Designing a minibinder for MinC

This site on the probable septum site-determining protein MinC from Shewanella oneidensis poses a problem of mixed chemistry. Its strands display hydrophobic and aromatic side chains beside polar and charged ones, with proline-containing loops nearby. A binder must cover the greasy surface while compensating any polar groups it takes away from water.

Target sequence: MSKPSLELKGATFTLSVLHINSSDLNAVMAELDSKLAQAPQFFLGAPLVVNLSAIQDSNFNLRGLKELLLSRQLVIVGITGATTVLSNQAKTLGLAIVKAGKQTASPPPAPRQTKVLKQNIRSGQQVYAKNGDLIIFGAVGNGAEVIADGSIHIYGALRGKAMAGAAGDTTAVIIAHSLEAELVSIAGQYWLAENLQQHSSDKSGCIRLNGESLIVESLPL

Starting binder, 79 residues: MYLAFFQVQYQYIDENGERKYYTIYQPLKIPSKDEDVEKAKEEVRNSERLKAFIEMLHPNAKDIEILSISLVEIVEDNN

This is the structural model for those sequences.
């Protein structure tokens, strides 16, 4: 007997879910374009589900959203969390209505951008890594300032000021081979040199937030 | 000697049972710029230093899984 020409089987697939929190498509696409610039290959051709649970406007331009995403090579396979009106619109656009269970399997976020400097940062100089992490192979001198929206890694002495998580990222860290800073800050919580010395006996270390308080930990190895 | 710096992306389950993602950077000493990058990535993936670093940052994390390792930069190690 020959095998059947098709089979219908159930399976589970992990899909990316794009949460839309504003009906202003210009703002949505500006933010999306920023994320795509960080990792343009990460989402290429990947199936997406769009979560519209934050959208209560029945006149939301779902067709416009679909076309704008497709122009960035982002393929919508379904929506979730939509009102009845938006769900009916989605069906006319050929989009599946997806019942989301627990959203436990979103794809990994795109890797963060990394700004790399292979020099000492001298007094009066300021370096800023926007939307990313900063790696410095060199010293950050007294009167120098290094700033990142993400984490700051200094392979050398930090004697000046370092401000990680400058846009509010509380998960950012500051790592230095020698922590002798005038100031360290993560997402607006800061220590001056006196505070840092009281909390650290090691030259090298990692500064991070534990709740609302800075802590310093020894680097492994 | 040279230092190769790798961006390491990983996932873990936090104390609330939620899946989280994080990115860190790990150095590896290599004898030359011509070192086999894929072999170096495997050495980073298996290193006790990486494991200790992740555990330092996320002491209550469970189910830690390395998702990617990418070469960021190679510098001379003059120390």
């Amino acid at each position: 007997m020959s095998k059947p020409s098709l089979e219908l089987k159930g399976a589970t697939f992990t899909l990316s879910v794009l949460h839309i929190n504003s009906s202003d498509l210009n703002a949505v696409m500006a933010e999306l374009d920023s994320k795509l610039a960080q990792a343009p290959q990460f989402f290429l051709g990947a199936p997406l589900v769009v979560n519209l649970s934050a959208i209560q406007d029945s006149n939301f331009n779902l067709r416009g959203l679909k076309e704008l995403l497709l122009s960035r090579q982002l393929v919508i396979v379904g929506i979730t969390g939509a009102t009845t009106v938006l769900s009916n619109q989605a069906k006319t656009l050929g989009l599946a209505i997806v019942k989301a269970g627990k959203q436990t399997a979103s794809p990994p976020p795109a890797p963060r951008q990394t700004k790399v400097l292979k020099q000492n940062i001298r007094s009066g100089q300021q370096v800023y890594a926007k939307n990313g992490d900063l790696i410095i192979f060199g010293a950050v001198g007294n009167g120098a300032e290094v700033i990142a929206d993400g984490s700051i890694h200094i392979y050398g002495a930090l004697r000046g000021k370092a401000m990680a998580g400058a846009a509010g990222d509380t998960t950012a860290v500051i790592i230095a081979h020698s922590l002798e800073a005038e100031l360290v800050s993560i997402a607006g919580q800061y220590w001056l040199a006196e505070n840092l010395q009281q909390h650290s006996s090691d030259k090298s270390g990692c500064i991070r937030l534990n709740g609302e308080s800075l802590i310093v930990e020894s680097l492994p190895l | 000697m040279y230092l190769a710096f790798f961006q390491v992306q990983y996932q873990y389950i936090d104390e609330n049972g939620e899946r989280k993602y994080y990115t860190i950077y790990q150095p590896l000493k290599i004898p030359s710029k011509d070192e086999d990058v894929e072999k170096a990535k495997e050495e980073v993936r298996n290193s006790e230093r990486l494991k200790a670093f992740i555990e330092m940052l996320h002491p209550n994390a469970k189910d830690i899984e390395i998702l990617s390792i990418s070469l960021v930069e190679i510098v001379e190690d003059n120390n």

All structures and binding effects here come from computer predictions of the complex, not from measurements.

The starting binder meets MinC with three strands and its second helix. Each design mutates the parent, meaning the best binder so far, and is compared with it. All mutations are in the binder.

1. Q: What follows from Pro27 to Val in strand 2 and Arg49 to Lys in helix 2? A: Predicted affinity is much lower. In the parent, Pro27 has no consistent partner and Arg49 only grazes target Pro220 and Leu221. The mutant cannot be placed reliably on MinC, and those sparse contacts do not explain why. The parent stays.

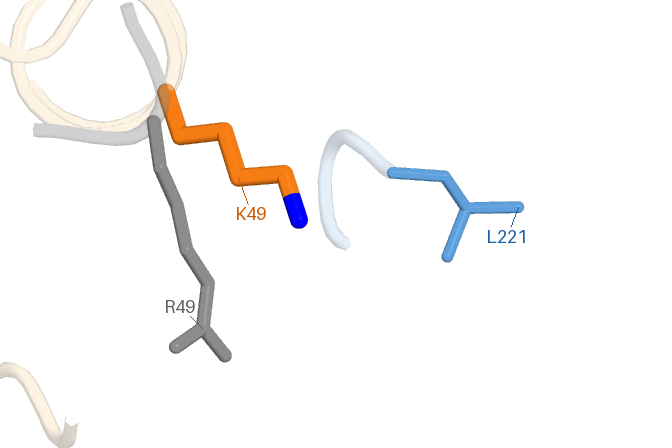
Arg49 to Lys near target Leu221, with the old binder overlaid on the new pose, the old side chain gray, the new one orange and the target residue blue. Throughout, dashed lines are the polar contacts of just the one model drawn; the description keeps to bonds found in a majority of the models.

2. Q: How does the binder respond to Tyr22 to Val in strand 2 and Asn79 to Met at its end? A: Computed binding goes down, and both mutations are dropped. Tyr22 rests against target Thr171 and hydrogen-bonds to its backbone, whereas the short, nonpolar valine holds no lasting contact. Position 79 has no stable partner either way, so losing tyrosine is the likelier cause.

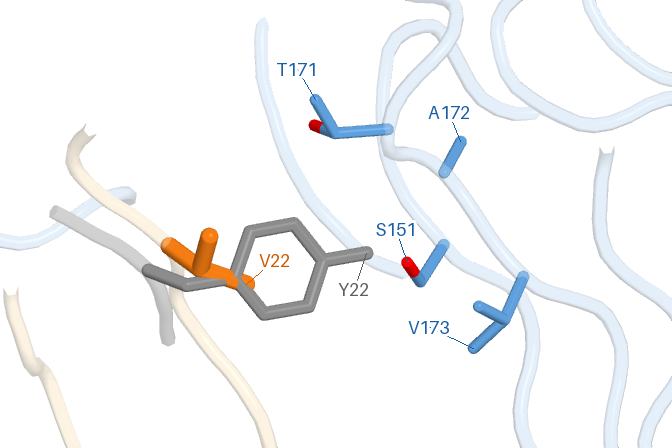
Tyr22 to Val beside target Ser151, Thr171, Ala172 and Val173.

3. Q: What about Glu73 to Leu in strand 3, with Asn79 to Val? A: The pair is predicted to weaken binding greatly and is discarded. Glu73 lies against target Val116, Lys118 and Phe137, forming a salt bridge with the lysine. Leucine cannot pair with that charge, a plausible cost, although the mutant's placement is too uncertain to confirm it.

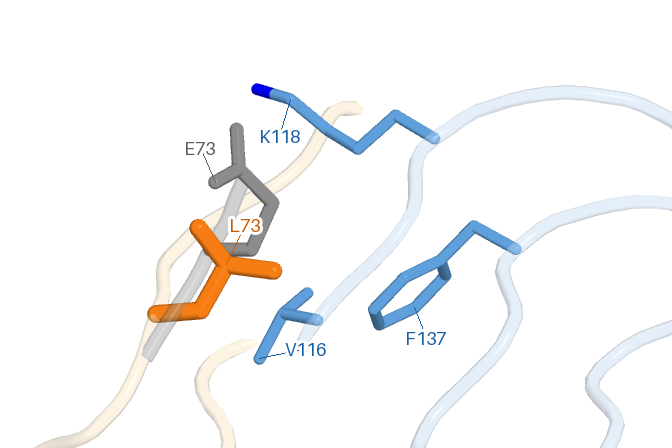
Glu73 to Leu with target Val116, Lys118 and Phe137.

4. Q: What comes of Phe5 to Trp and Gln9 to Ile in strand 1, plus Arg49 to Trp? A: Computed binding falls steeply, so the parent stands. Phe5 sits against target Phe137 and Tyr155, while Gln9 hydrogen-bonds to the backbone of target Pro109. A bulkier ring at position 5 may crowd the aromatic patch, but three mutations and no dependable model leave the cause open.

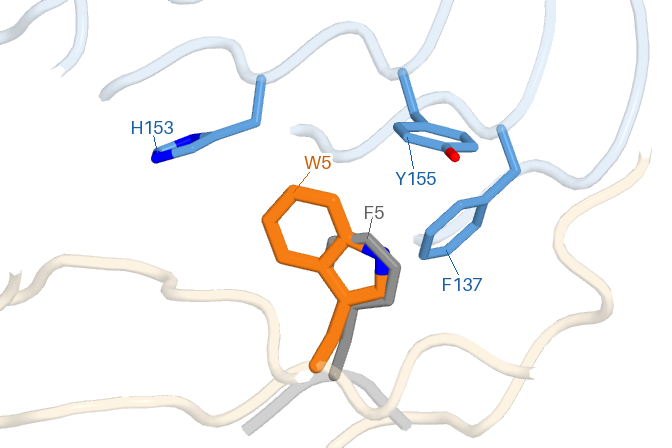
Phe5 to Trp with target Phe137, His153 and Tyr155.

5. Q: How do Gln7 to Ala in strand 1 and Leu57 to Tyr in helix 2 fare? A: Predicted affinity is far lower, and neither is kept. Gln7 hydrogen-bonds to MinC's Thr114 and Arg112 backbone, while Leu57 skims target Val173, Cys206 and Arg208. No convincing complex emerges. Removing the amide or enlarging the helix residue could each be responsible.

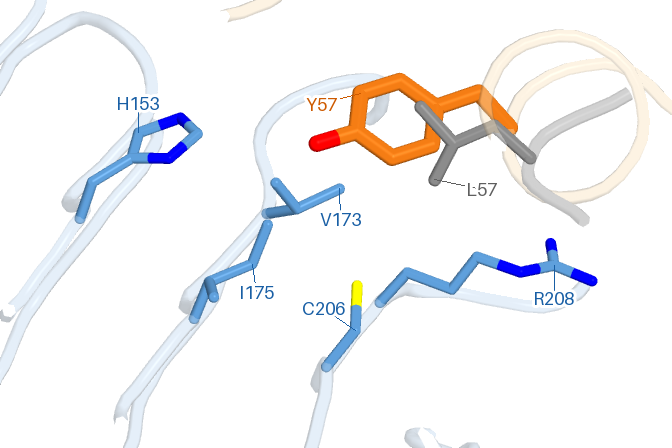
Leu57 to Tyr near target Val173, Ile175, Cys206 and Arg208.

6. Q: What happens with Gln9 to Tyr and Arg49 to Lys? A: Predicted affinity is slightly higher, and this design becomes the parent. Tyr9 preserves the hydrogen bond to the target Pro109 backbone and adds packing against target Pro109, Ala110 and Pro111. Lys49 settles against target Leu221, which arginine only brushed. Aromatic rings often sit well on prolines, though either mutation could supply the gain.

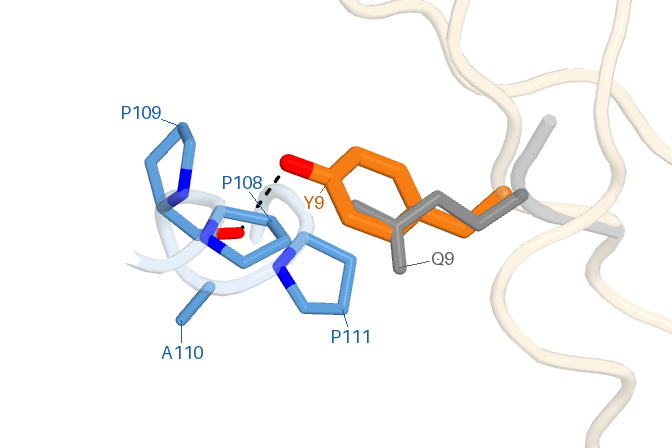
Gln9 to Tyr along target Pro108, Pro109, Ala110 and Pro111.

7. Q: What is the effect of Thr23 to Tyr in strand 2 and Met56 to Glu in helix 2? A: They are predicted to diminish binding sharply and are set aside. Thr23 lightly contacts target Pro111 and Asp133, and Met56 leans on target Cys206 and Glu217. A glutamate there might repel Glu217, or Tyr23 might lack room, but the mutant's position is unresolved.

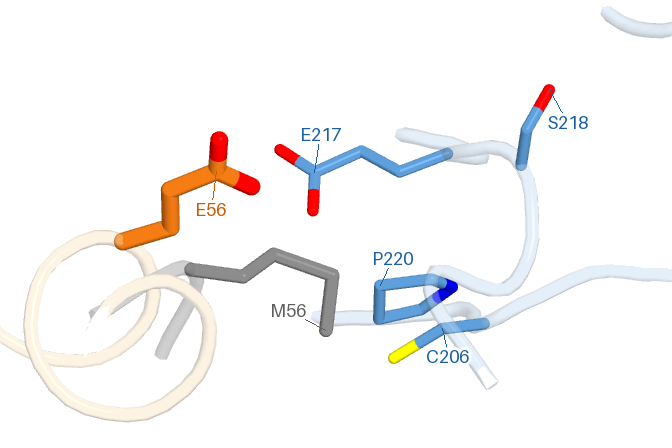
Met56 to Glu with target Cys206, Glu217, Ser218 and Pro220.

8. Q: Where do Tyr21 to Met and Tyr25 to Arg in strand 2, plus Lys49 to Phe, lead? A: Computed binding drops a long way, leaving the parent in place. Tyr21 normally covers target Pro108 and Pro109, and Lys49 meets target Leu221. Tyr25 hydrogen-bonds to target Thr114 and Asp133 while touching target Ile135 and His153. Arginine may be unable to serve that double role, but no reliable complex is available to apportion the loss.

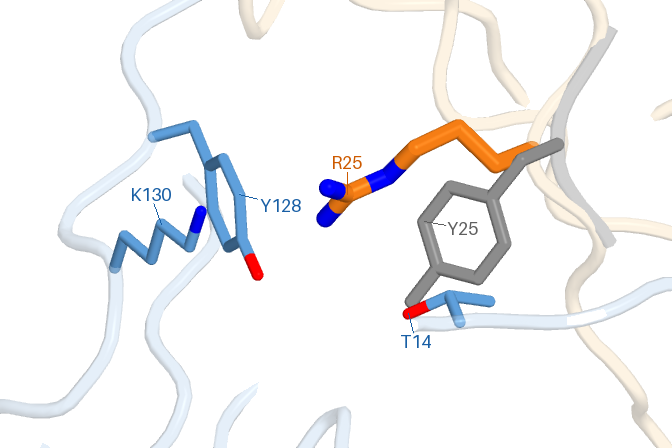
Tyr25 to Arg with target Thr14, Tyr128 and Lys130, the old binder overlaid on the new pose.

9. Q: What results from Phe5 to Leu in strand 1 and Phe53 to Leu in helix 2? A: Computed binding goes up, and both pass into the new parent. Leu5 retains target Phe137 and Tyr155 and adds target Ile135. Leu53 keeps target Pro220 but loses target Ile175. Binder Pro27 now reaches target Tyr155, suggesting that smaller side chains let the surfaces settle together, although neither mutation is tested alone.

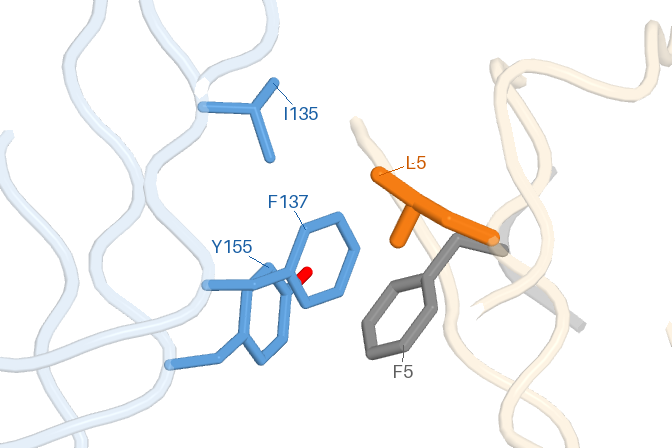
Phe5 to Leu with target Ile135, Phe137 and Tyr155.

10. Q: How about Pro27 to Val, Lys62 to Arg in a loop and Val72 to Leu in strand 3? A: The trio is predicted to strengthen binding and is carried forward. Val27 adds target Phe137 to proline's contact with target Tyr155. Leu72 rests on target Thr114, which valine only grazed, while position 62 remains without a partner. Fuller nonpolar coverage may explain the gain, even as Leu5 trades target Tyr155 for Val116. Val27 also appeared in design 1, so its value probably depends on the surrounding sequence.

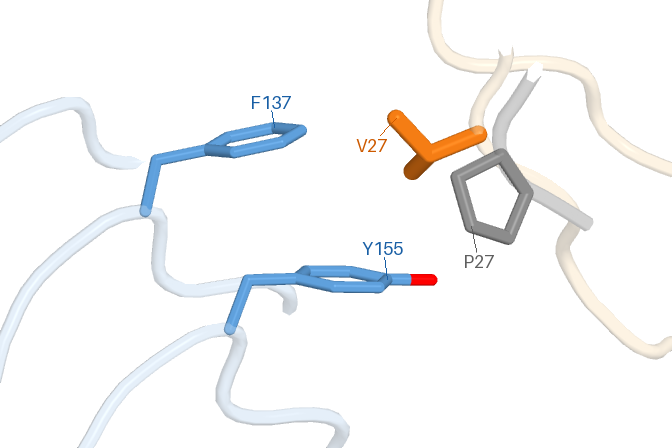
Pro27 to Val beside target Phe137 and Tyr155.

11. Q: What do Leu5 to Phe and, in strand 2, Ile24 to Thr produce? A: Predicted affinity is much lower, so the parent is retained. Phe5 gains target Tyr155 but gives up target Val116, and binder Leu3 and Val27 both lose target Phe137. The larger ring may displace its neighbors. Position 24 has no regular target contact, but threonine could affect the binder's own fold.

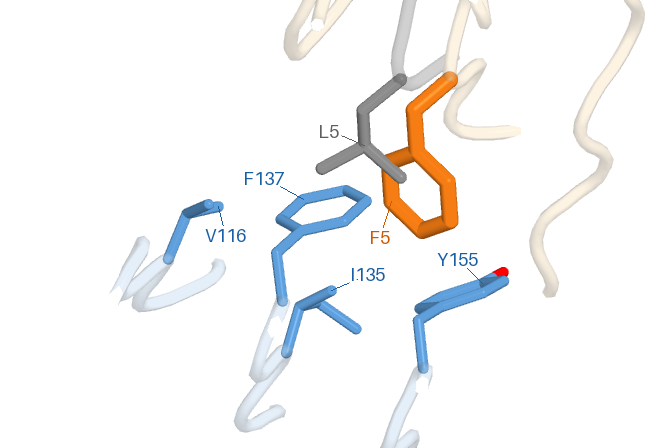
Leu5 to Phe with target Val116, Ile135, Phe137 and Tyr155.

12. Q: What follows from Tyr22 to Lys, Leu72 to Val and Glu73 to Asp? A: Computed binding is about the same, and the parent stays. Like tyrosine, Lys22 hydrogen-bonds to target Ser151 and touches target Thr171, but it loses the backbone bond and approaches the target's positive Arg112. Val72 still meets target Thr114. Asp73 sheds packing yet preserves the salt bridge to target Lys118.

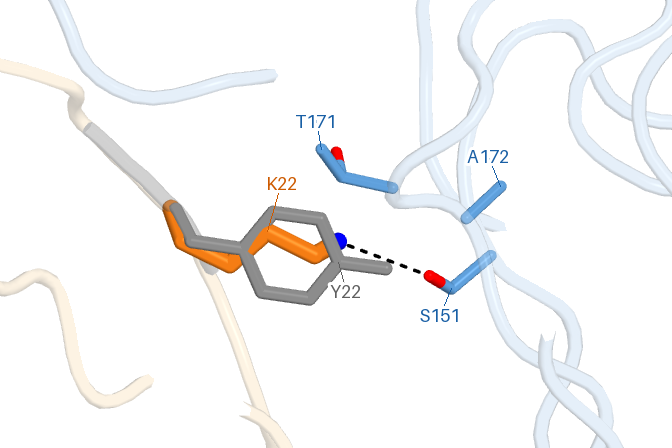
Tyr22 to Lys with target Ser151, Thr171 and Ala172, the old binder overlaid on the new pose.

13. Q: How does Gln26 to Tyr in strand 2 fare with the loop mutations Lys33 to Pro and Asp36 to Glu? A: Predicted affinity is essentially unchanged, and none is adopted. The original residues make no persistent contact with MinC, and of their replacements only Tyr26 brushes it, at Tyr155. These positions probably contribute little to the interface.

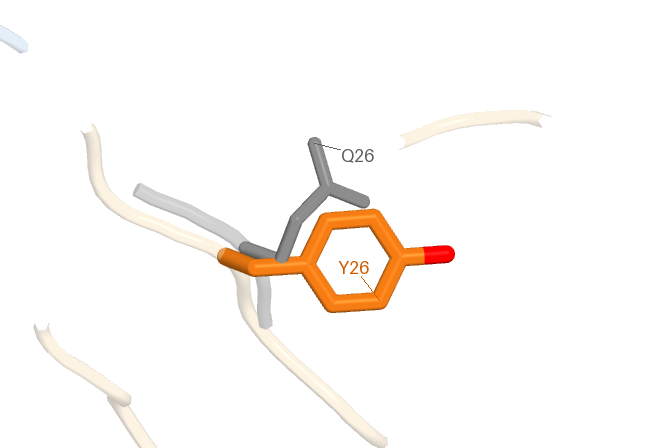
Gln26 to Tyr, with no target residue near enough to draw.

14. Q: What happens with Ile64 to Val in a loop and Glu73 to Asp? A: Computed binding holds roughly level, so the parent continues. Neither residue at position 64 engages MinC. Asp73 loses target Val116 but still touches and pairs with target Lys118. Alongside designs 3 and 12, this suggests that charge matters more here than length.

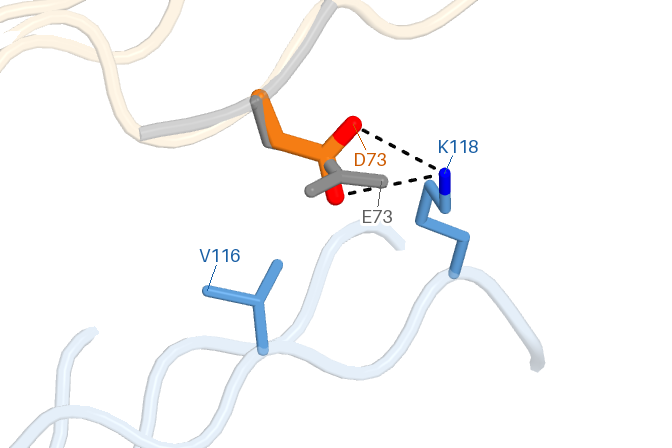
Glu73 to Asp beside target Val116 and Lys118.

15. Q: What is the effect of Gln7 to Val with Tyr25 to Arg? A: They are predicted to weaken binding severely and are dropped. Both parent residues hydrogen-bond to target Thr114, and Tyr25 also bonds to target Asp133. The mutant has no trustworthy docking arrangement. Disruption of this polar network would fit designs 5 and 8, though neither position is ever changed alone.

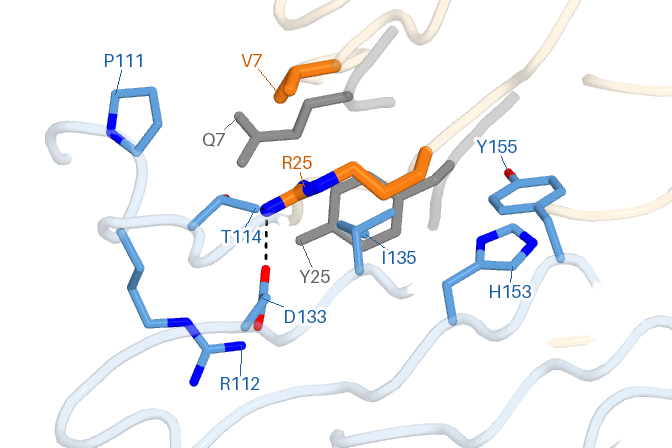
Tyr25 to Arg and Gln7 to Val around target Pro111, Thr114, Asp133, Ile135 and His153.

16. Q: What comes of Tyr9 to Trp, Met56 to Asn and Leu57 to Tyr? A: Computed binding goes down sharply, and the parent stands. Trp9 covers more of the target's Pro109 to Pro111 stretch, and Tyr57 lies on target Cys206, which leucine only skimmed. Asn56 exchanges methionine's packing for a hydrogen bond to target Glu217, and binder Ala52 loses target Pro220. Lost nonpolar contact along the helix may outweigh the additions.

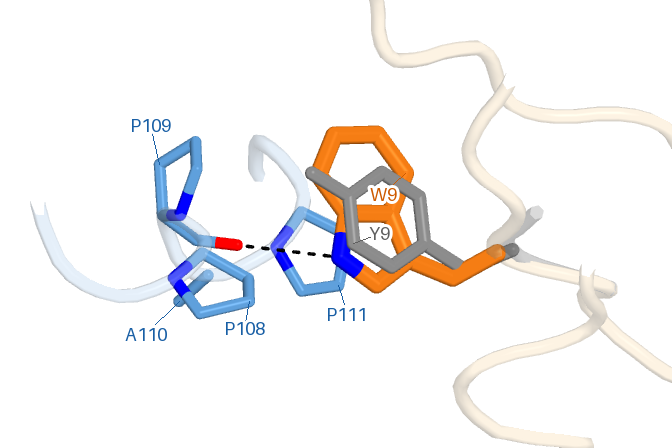
Tyr9 to Trp along target Pro108, Pro109, Ala110 and Pro111.

17. Q: How do Tyr21 to Met and Tyr22 to Lys fare? A: Predicted affinity is far lower, so neither is kept. Met21 retains target Pro108 and Pro109 and adds Pro107. Lys22 hydrogen-bonds to target Thr171 but loses tyrosine's packing there and its bond to target Ser151. Binder Gln7 and Tyr9 both leave target Pro111. Since design 12 tolerates Lys22, suspicion falls on Met21 or the combination.

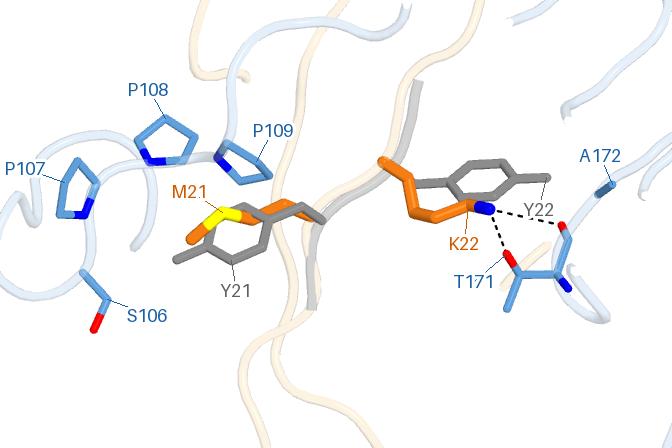
Tyr22 to Lys and Tyr21 to Met near target Pro107, Pro108, Pro109 and Thr171, the old binder overlaid on the new pose.

Design 10 is the best overall, with a confidently modelled interface and much higher predicted affinity than the start. It carries Phe5 to Leu, Gln9 to Tyr, Pro27 to Val, Arg49 to Lys, Phe53 to Leu, Lys62 to Arg and Val72 to Leu.

Final sequence: MYLALFQVYYQYIDENGERKYYTIYQVLKIPSKDEDVEKAKEEVRNSEKLKALIEMLHPNARDIEILSISLLEIVEDNN

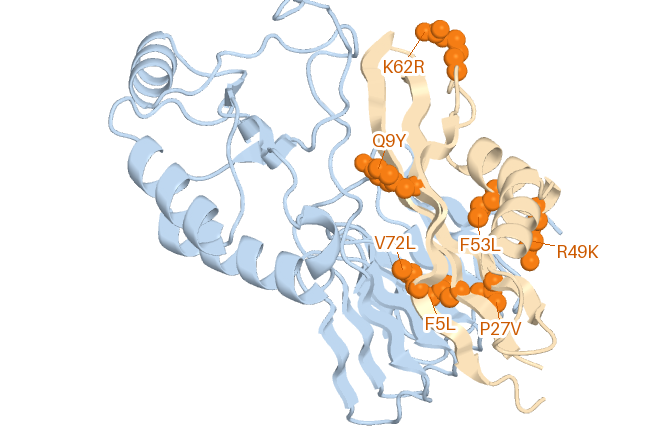
The final complex, with MinC pale blue, the binder pale orange and side chains that differ from the start as orange spheres.

Because mutations come in groups, what MinC wants at each position is an inference. The predictions favor moderate aliphatic side chains, binder Leu3, Leu5 and Val27, over the target patch of Val116, Ile135, Phe137 and Tyr155. Beside it, they favor Gln7 and Tyr25 as hydrogen-bond partners in the region of target Thr114 and Asp133, and either acidic residue at position 73 opposite target Lys118. Binder tyrosines 9 and 21 suit the proline-rich loop, Tyr22 suits target Ser151 and Thr171, and nonpolar Ala52, Leu53 and Met56 suit the surface around target Cys206 and Pro220.

The predictions disfavor designs with large rings at binder position 5, nonpolar residues at 7 or 73, methionine at 21, arginine at 25, polar residues at 56 or tyrosine at 57. They favor new packing that leaves the central hydrogen bonds and the salt bridge intact.